The starting design is an antibody Fv against a DUF5348 domain-containing protein from Bacillota. Its heavy chain sits mainly over one loop of the target, while its light chain covers a neighboring strand and reaches the far end of that loop.

Target sequence: MFGILIFNGDRPDIALEDGTLYGGLHCGDCFRYYADGWLHVRLEYNEDEWVLVCHENPIPIKYGTQVNL

Starting design: VH: EVQLEESGGGLVTPGGSLRLSCAASGYTFSKSGMSWVRQTPEKRLEWVAFIRHDGSKKSYPDTVKGRFTISRDDAKNTLYLQMSSLQSEDTAMYYCTRIGWDDIAYWGRGTTLTVSS VL: QAVVTQESALTTSPGETVTLTCRSSTGAIIDGLVVNWVQEKPDHLFTGLIGAFGKRQAGVPVRFSGSLIGGKAALTITGAQTEDEAIYFCALLLRRQWVFGGGTKLTVL

The predicted pose of the binder on its target:
């Protein structure tokens, strides 16, 4: 399922091509994230901010990025 | 070349029912989500209904949930809004819009609903 | 419930730069929130100007730009023209619903 990573006012979410939202991503959710190639990432909430974890390293979220679940 | 044309508005008394229609052209209707947005006499814009391209999901704000039903007929390229239990605060100009994941760029010219005694 | 607030009216002159703002009651409009800008001209003519992430819609003049400034969404018209006299609405996509601001009436004199 392909989409664009957005912030829905409460948490990270995915905007789908048909105008719907996935419905909110949660801590521990894993998906593919496009950053000069597809990365496998896990969403986490740490010290009052949402972050992605790739190979145990945190990376900042770039909203508008293409994702795949 | 996207064109949206609403119809079916009119004058109803409180508690009444009415169905709005929106004829769509200039794009592949069956692949787009659609919404209804209304503008009140006070010029406020309010989203009132959404339907997914395949009809599998519909959503409404609490102000109209249970009273309004959005539907689509892909064979006729037509969007509908069935409204029941109408109240004075439902008085507005009703627009159909084509929804992409990131925009509400295309609007019809609207159809007027007036709910009064 | 989110309330989206805009200036009620602004006046500018041809050739001037004017910025319209959009604020959410639920907090700062942060990067990642989907913000749209919509123009209403007489007679009930609505068109989308700016989609998510500052995307200008097809046919919209380059003088229109969308941005985030100080926790607010902003629509900037660089070199306003008389035909830009209109009502401008921002819309935020919050919790699966579009929430519209009250609209800013822009007068170009």
């Amino acid at each position: 399922m392909f989409g664009i990573l957005i912030f829905n006012g409460d948490r990270p979410d995915i905007a789908l091509e048909d105008g719907t939202l996935y419905g909110g991503l949660h801590c521990g959710d894993c998906f593919r994230y496009y950053a000069d190639g597809w990365l496998h990432v896990r969403l986490e909430y740490n010290e009052d901010e949402w972050v992605l974890v790739c190979h145990e390293n945190p990376i900042p979220i770039k909203y508008g990025t293409q994702v795949n679940l | 070349e996207v064109q949206l044309e609403e119809s079916g508005g009119g004058l109803v008394t409180p508690g009444g029912s009415l169905r709005l229609s929106c004829a769509a052209s200039g794009y592949t209707f069956s692949k787009s989500g659609m919404s209804w947005v209304r503008q009140t006499p006070e010029k406020r814009l309010e989203w009132v209904a959404f339907i997914r391209h395949d009809g599998s999901k519909k959503s409404y704000p609490d102000t109209v949930k249970g009273r309004f039903t959005i539907s689509r007929d892909d064979a006729k390229n037509t969007l509908y809004l069935q409204m029941s239990s109408l109240q004075s605060e439902d008085t507005a100009m009703y627009y159909c819009t084509r929804i992409g994941w990131d925009d509400i760029a295309y609007w019809g010219r609207g159809t007027t609903l007036t709910v009064s005694s | 419930q989110a309330v989206v607030t805009q200036e009620s009216a602004l006046t500018t002159s041809p050739g001037e730069t004017v910025t319209l703002t959009c604020r959410s009651s639920t907090g700062a409009i942060i990067d990642g929130l989907v913000v749209n800008w919509v123009q209403e001209k007489p007679d009930h003519l609505f068109t989308g100007l700016i989609g998510a992430f500052g995307k200008r819609q097809a046919g919209v003049p380059v003088r229109f730009s969308g941005s985030l400034i100080g926790g607010k969404a902003a629509l900037t018209i660089t070199g306003a023209q008389t035909e830009d006299e209109a009502i401008y609405f921002c819309a935020l996509l919050l919790r699966r619903q579009w929430v519209f601001g009250g609209g800013t009436k822009l007068t170009v004199l």

Numbering is sequential along each chain, with no antibody scheme applied. Heavy F50, R52 and H53 gather around target D18, G19 and T20, and heavy W101 rests on target I4 and A15. The light chain meets target I6, F7, N8, L21, Y22, Y63 and G64.

All structures and binding outcomes here are computational predictions, not experimental measurements. Each design is built from and compared with the best so far, called the reference.

## Design 1: heavy 100, light 53

Heavy G100->D changes a residue that grazes target G19, and light F53->L changes a ring lying against target I6, Y63 and G64. The pair is disfavored by the calculation. No reliable pose emerges. An acid near target E17 and D18 could be repelled, and leucine may cover less surface, but the two effects cannot be separated.

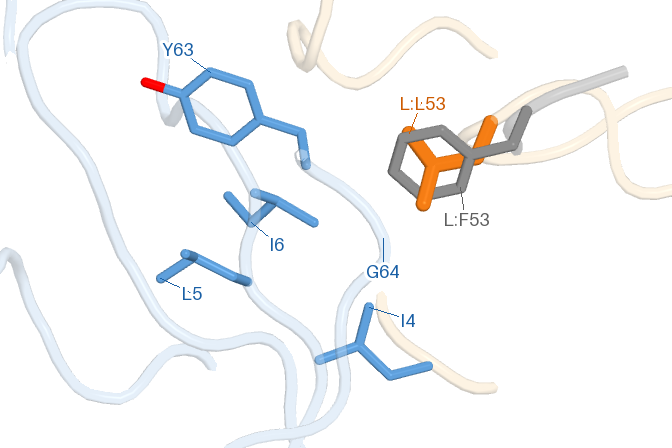
Light F53->L beside target I6, Y63 and G64, with the old side chain in gray, the new one in orange and target residues in blue. These views use one predicted model apiece and draw its polar contacts as dashes; some don't hold up in repeat predictions, and the text doesn't count them.

## Design 2: light 32 and 33

Light G32->S and L33->G both concern target F7, which hydrogen bonds backbone to backbone with the glycine and touches the leucine. Predicted binding is weaker. The model cannot place this design with confidence; moving the glycine along by one position may reshape the loop.

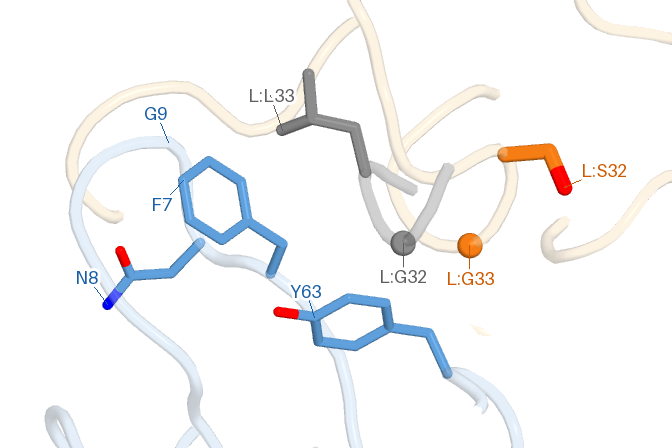
Light G32->S and L33->G, laid onto the earlier design's pose, near target F7, N8 and G9.

## Design 3: light 32 and 93

Light G32->F alters the same backbone partner of target F7, while light L93->N replaces a contact with target L21. This design scores below the reference. Its pose is uncertain, though a crowding ring or a polar amide beside a leucine could each be costly.

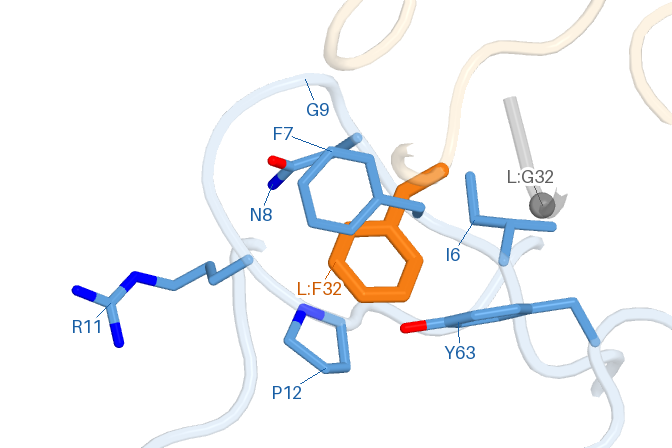
Light G32->F, laid onto the earlier design's pose, near target I6, F7 and Y63.

## Design 4: light 31 and 93

Light D31->N removes a charge at the fringe of target F7 and Y63, and light L93->F enlarges the neighbor of target L21. The combination is predicted to impair binding. Without a dependable pose, the cause stays open.

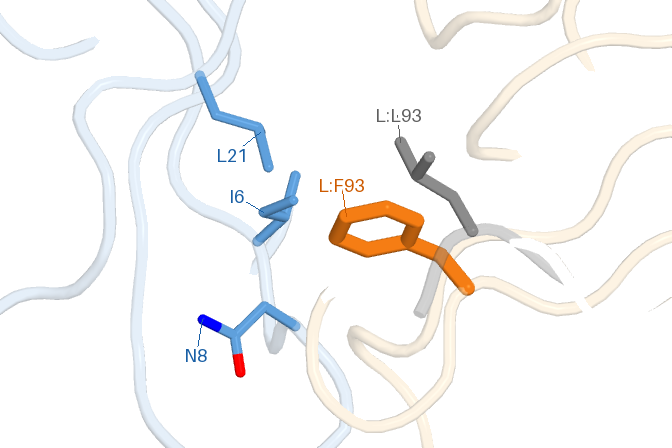
Light L93->F with target I6, N8 and L21.

## Design 5: heavy 57, light 33

Heavy K57->S shortens a side chain that skims target L21, and light L33->T changes one resting on target F7. The design is superior by the score and becomes the reference. Heavy S57 has no lasting target contact and light T33 only brushes F7, so the contacts do not explain the gain.

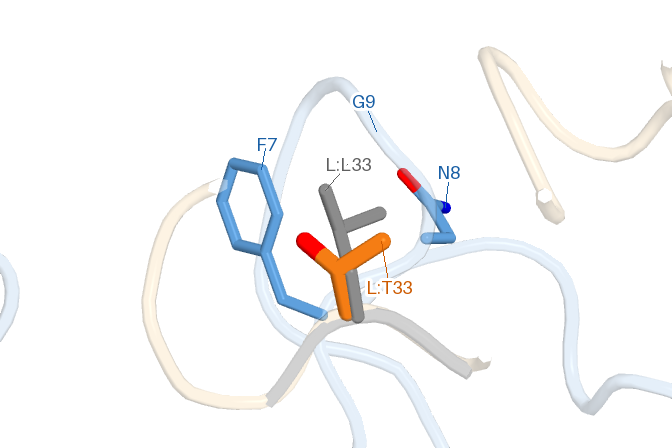
Light L33->T next to target F7, N8 and G9.

## Design 6: heavy 33

In the reference, heavy G33 shares a backbone hydrogen bond with target D18. The replacement G33->R is inferior by the score. The arginine leans on target G19 and the bond disappears, suggesting that a long side chain disturbs the close approach of the two backbones.

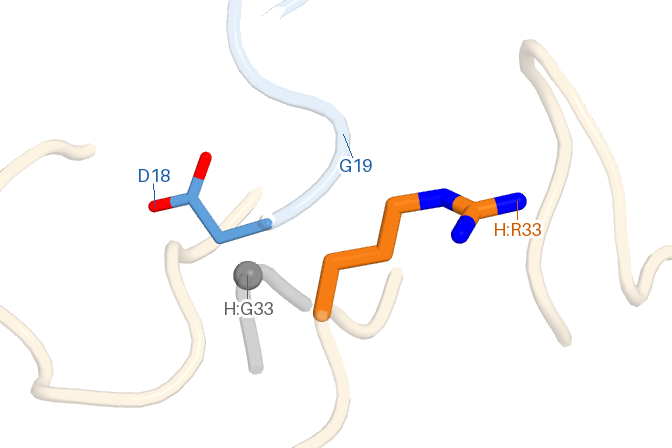
Heavy G33->R beside target D18 and G19.

## Design 7: heavy 52

Heavy R52->S replaces an arginine that forms a salt bridge with target D18 and lies against T20. Predicted binding is stronger, and the serine is carried forward. It makes only slight contact with those residues, but heavy H53 gains a hydrogen bond to D18 through the backbone. The smaller residue may let the loop settle better, and exposed salt bridges often contribute little because water competes for both charges.

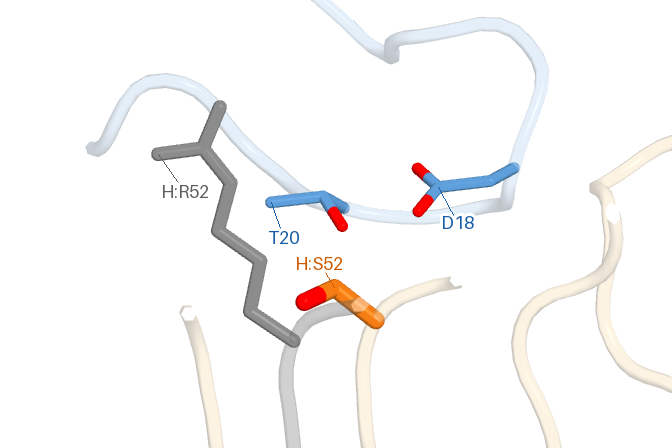
Heavy R52->S with target D18 and T20.

## Design 8: heavy 53, light 30

Heavy H53->K changes a residue that touches and hydrogen bonds to target D18, while light I30->V trims a contact with target F7. The calculation favors the pair, and both stay. Heavy K53 keeps the contact and the backbone bond but loses histidine's additional bond; light V30 still meets F7. A positive charge may suit this acidic loop, although neither replacement is tested alone.

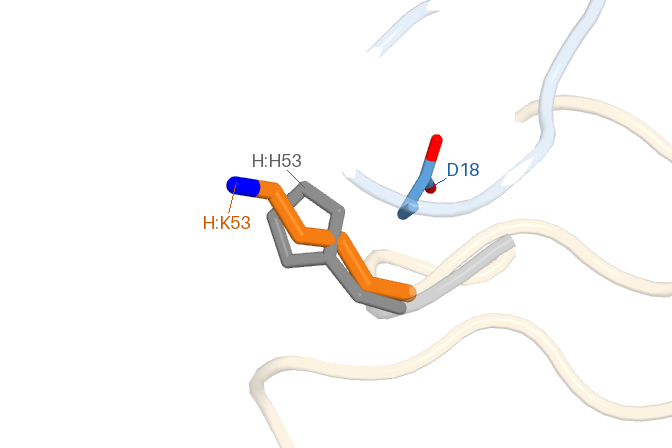
Heavy H53->K beside target D18.

## Design 9: heavy 100 and 102, light 33

The replacements are heavy G100->H, heavy D102->V and light T33->L. Beforehand, heavy G100 has no persistent contact, heavy D102 grazes target E17, and light T33 grazes target F7. The design scores far above the reference and takes its place.

Heavy H100 now rests on target E17, heavy V102 lightly meets target I4 and A15, and light L33 regains fuller contact with F7. Heavy W101 adds contacts with target G3 and L16 and a backbone hydrogen bond with E17. Meanwhile, light F53 loses target I6 and light R96 loses target N8. Removing an acid near E17 and seating the tryptophan more fully could plausibly outweigh those losses.

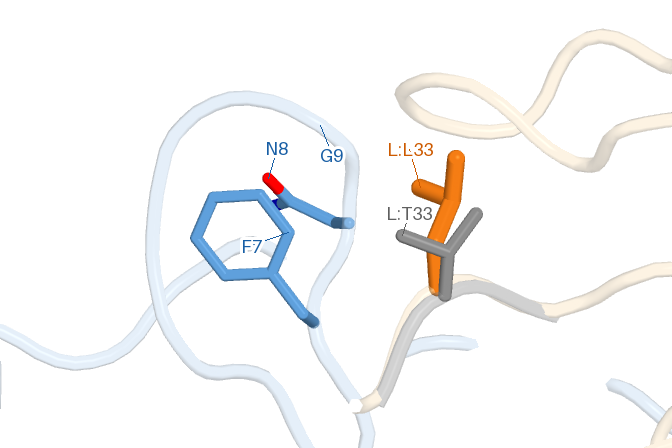
Light T33->L next to target F7, N8 and G9.

## Design 10: light 93

Light L93->Y puts an aromatic ring where leucine meets target L21. The replacement is predicted to impair binding. Tyrosine keeps that contact and light F53 regains target I6, but light R96 loses its hydrogen bond to the L21 backbone. The larger side chain may nudge the loop out of position.

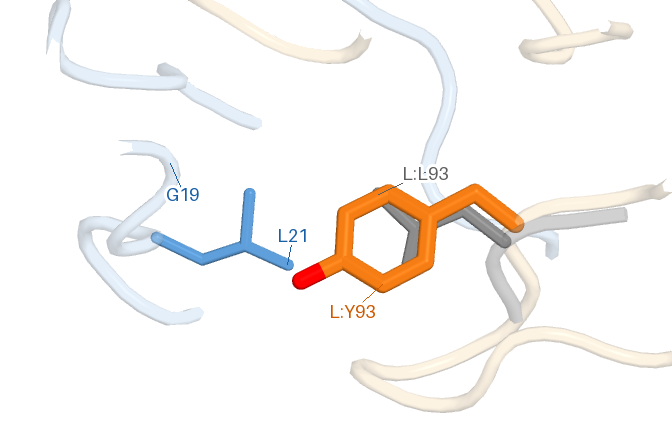
Light L93->Y with target G19 and L21.

## Design 11: light 32

Light G32->M adds a side chain to the backbone partner of target F7. Predicted binding is much weaker. Methionine touches target F7 and Y63, and light L93 and R96 pick up target N8, but the backbone bond to F7 is gone. Light V30 also loses F7, and the bonds from heavy W101 to target G19 and light R96 to target L21 break. Together with the serine and phenylalanine designs, this suggests that the site needs glycine's small size or backbone freedom.

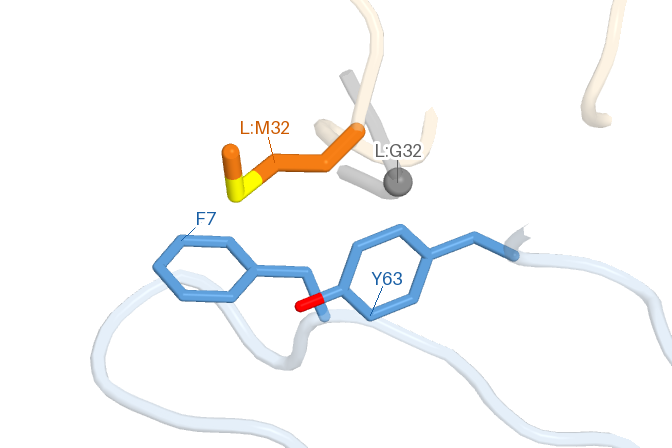
Light G32->M beside target F7 and Y63.

## Design 12: light 33

Light L33->T, this time alone, shortens the leucine lying on target F7. The score is essentially unchanged, and the reference keeps leucine. Threonine makes only faint contact with F7, while light F53 recovers target I6. This points to the heavy replacements, taken together, as the main source of the gain in design 9.

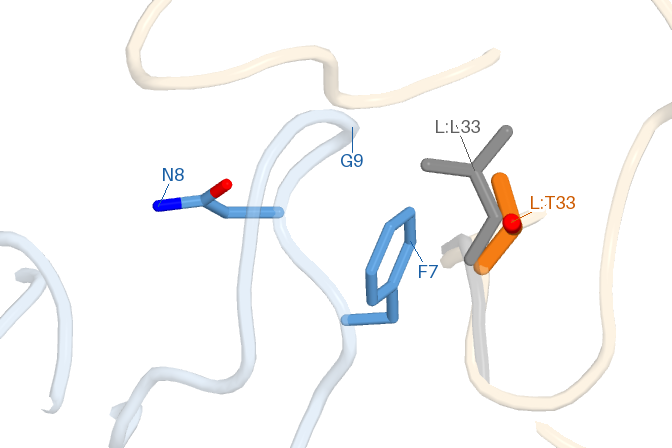
Light L33->T near target F7, N8 and G9.

## Design 13: heavy 50

Heavy F50->Y adds a hydroxyl to the ring covering target G19 and T20. Predicted binding is about the same, so phenylalanine stays. Tyrosine still touches G19 and hydrogen bonds to T20 and to the backbones of D18 and T20. These bonds may merely repay the cost of displacing water.

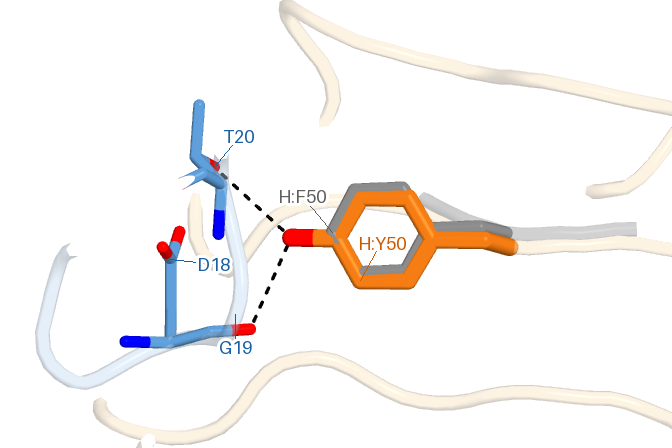
Heavy F50->Y with target D18, G19 and T20.

## Design 14: heavy 50 and 100

Heavy F50->H changes the ring over target G19 and T20, and heavy H100->R changes the neighbor of target E17. The design scores level with the reference and is not kept. Heavy H50 touches G19 and bonds to the target D18 backbone, while heavy R100 forms a salt bridge with E17. However, heavy G33 loses its bond to D18 and heavy W101 loses target A15, so gains and losses may cancel.

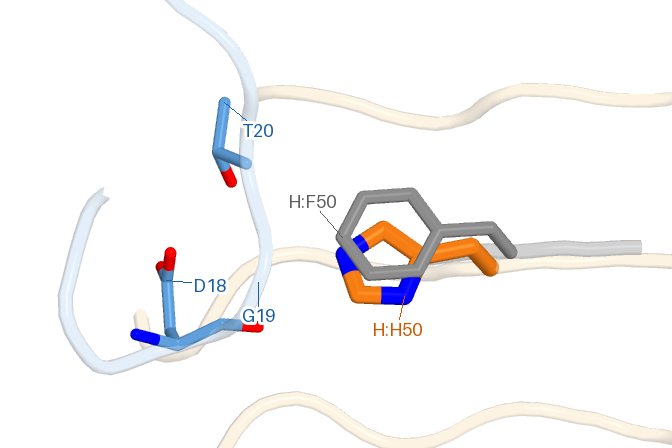
Heavy F50->H with target D18, G19 and T20.

## Design 15: heavy 32 and 99, light 93

Heavy S32->G and I99->Y replace marginal contacts, the first with target D18 and the second with target E17, D18 and G19. Light L93->F again changes the partner of target L21. The calculation strongly disfavors this design.

The new heavy residues remain peripheral, and light F93 still meets L21. Despite new contacts for heavy V102 and light F53, heavy H100 loses target E17 and heavy W101 loses target A15. Light R96 loses its bond to the L21 backbone, as it does with tyrosine at light 93. That hints at crowding, but the blame cannot be assigned to one replacement.

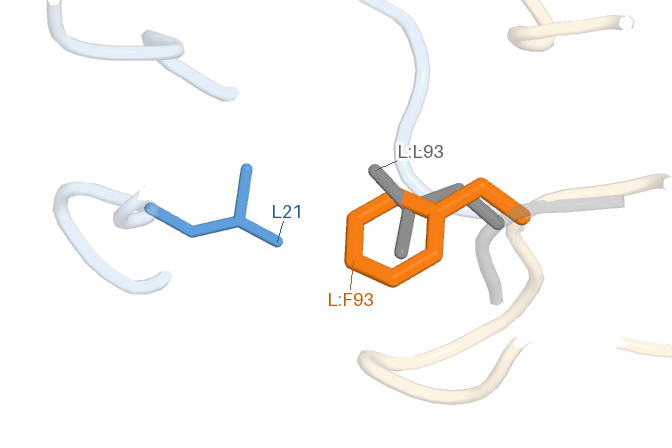
Light L93->F beside target L21.

## Design 16: heavy 33, 52 and 101

This design combines heavy G33->A, S52->R and W101->Y. The glycine bonds to the target D18 backbone, and the serine skims target D18 and T20. The tryptophan spans target G3, I4, A15, L16 and E17, with backbone bonds to E17 and G19. The result is far inferior by the score.

Heavy A33 keeps its bond, and heavy R52 restores the salt bridge with D18. Heavy Y101 retains the backbone bonds but no longer covers G3 or A15. Heavy H100 loses E17, though heavy V102 and light F53 gain contacts. The smaller ring may contribute, as may the arginine, which scores below serine in design 7.

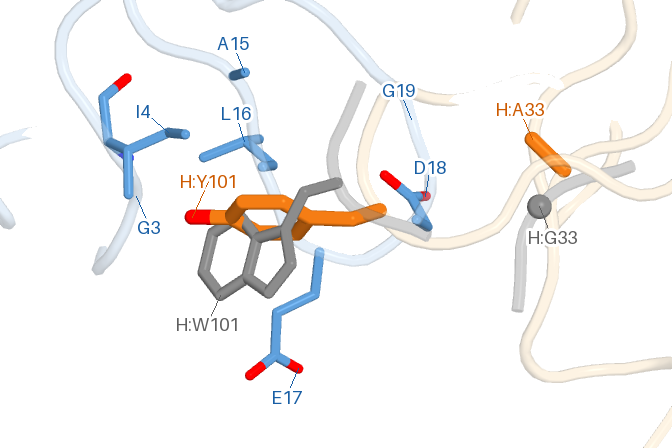
Heavy W101->Y and G33->A with target G3, I4 and the stretch from A15 to G19.

## What the target wants

Design 9 is the best overall, with a confidently modelled interface and far stronger predicted binding than the start. It carries heavy R52->S, H53->K, K57->S, G100->H and D102->V, plus light I30->V.

Final design: VH: EVQLEESGGGLVTPGGSLRLSCAASGYTFSKSGMSWVRQTPEKRLEWVAFISKDGSSKSYPDTVKGRFTISRDDAKNTLYLQMSSLQSEDTAMYYCTRIHWVDIAYWGRGTTLTVSS VL: QAVVTQESALTTSPGETVTLTCRSSTGAIVDGLVVNWVQEKPDHLFTGLIGAFGKRQAGVPVRFSGSLIGGKAALTITGAQTEDEAIYFCALLLRRQWVFGGGTKLTVL

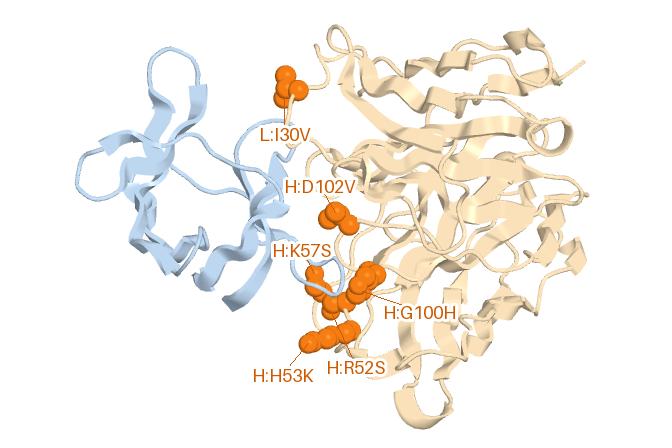
The whole final complex, with the target in pale blue, the binder in pale orange and side chains that differ from the start as orange spheres.

The predictions favor a close backbone fit to target E17, D18 and G19. Glycine suits heavy 33, serine beats arginine at heavy 52, and tryptophan at heavy 101 gives broad cover over target G3, I4, A15 and L16. The best combination places heavy K53 and H100 against the acidic residues, with valine at heavy 102. Heavy 50 accommodates either phenylalanine or tyrosine.

In the light chain, the calculation favors glycine at 32 for the backbone bond to target F7, and leucine at 93 against target L21. Light V30, V34 and F53 supply nonpolar contacts with target F7, I6 and Y63, while light 33 accepts leucine or threonine. Light R95 and R96 hold the target's N8 and L21 backbones, and R95 also pairs with target D10.

The modelled results argue against a side chain at light 32, arginine at heavy 33, aromatic bulk at light 93 and, more tentatively, acids near target E17. An extra salt bridge or side-chain hydrogen bond brings no dependable predicted gain here, so preserving the backbone fit and the nonpolar cover comes first.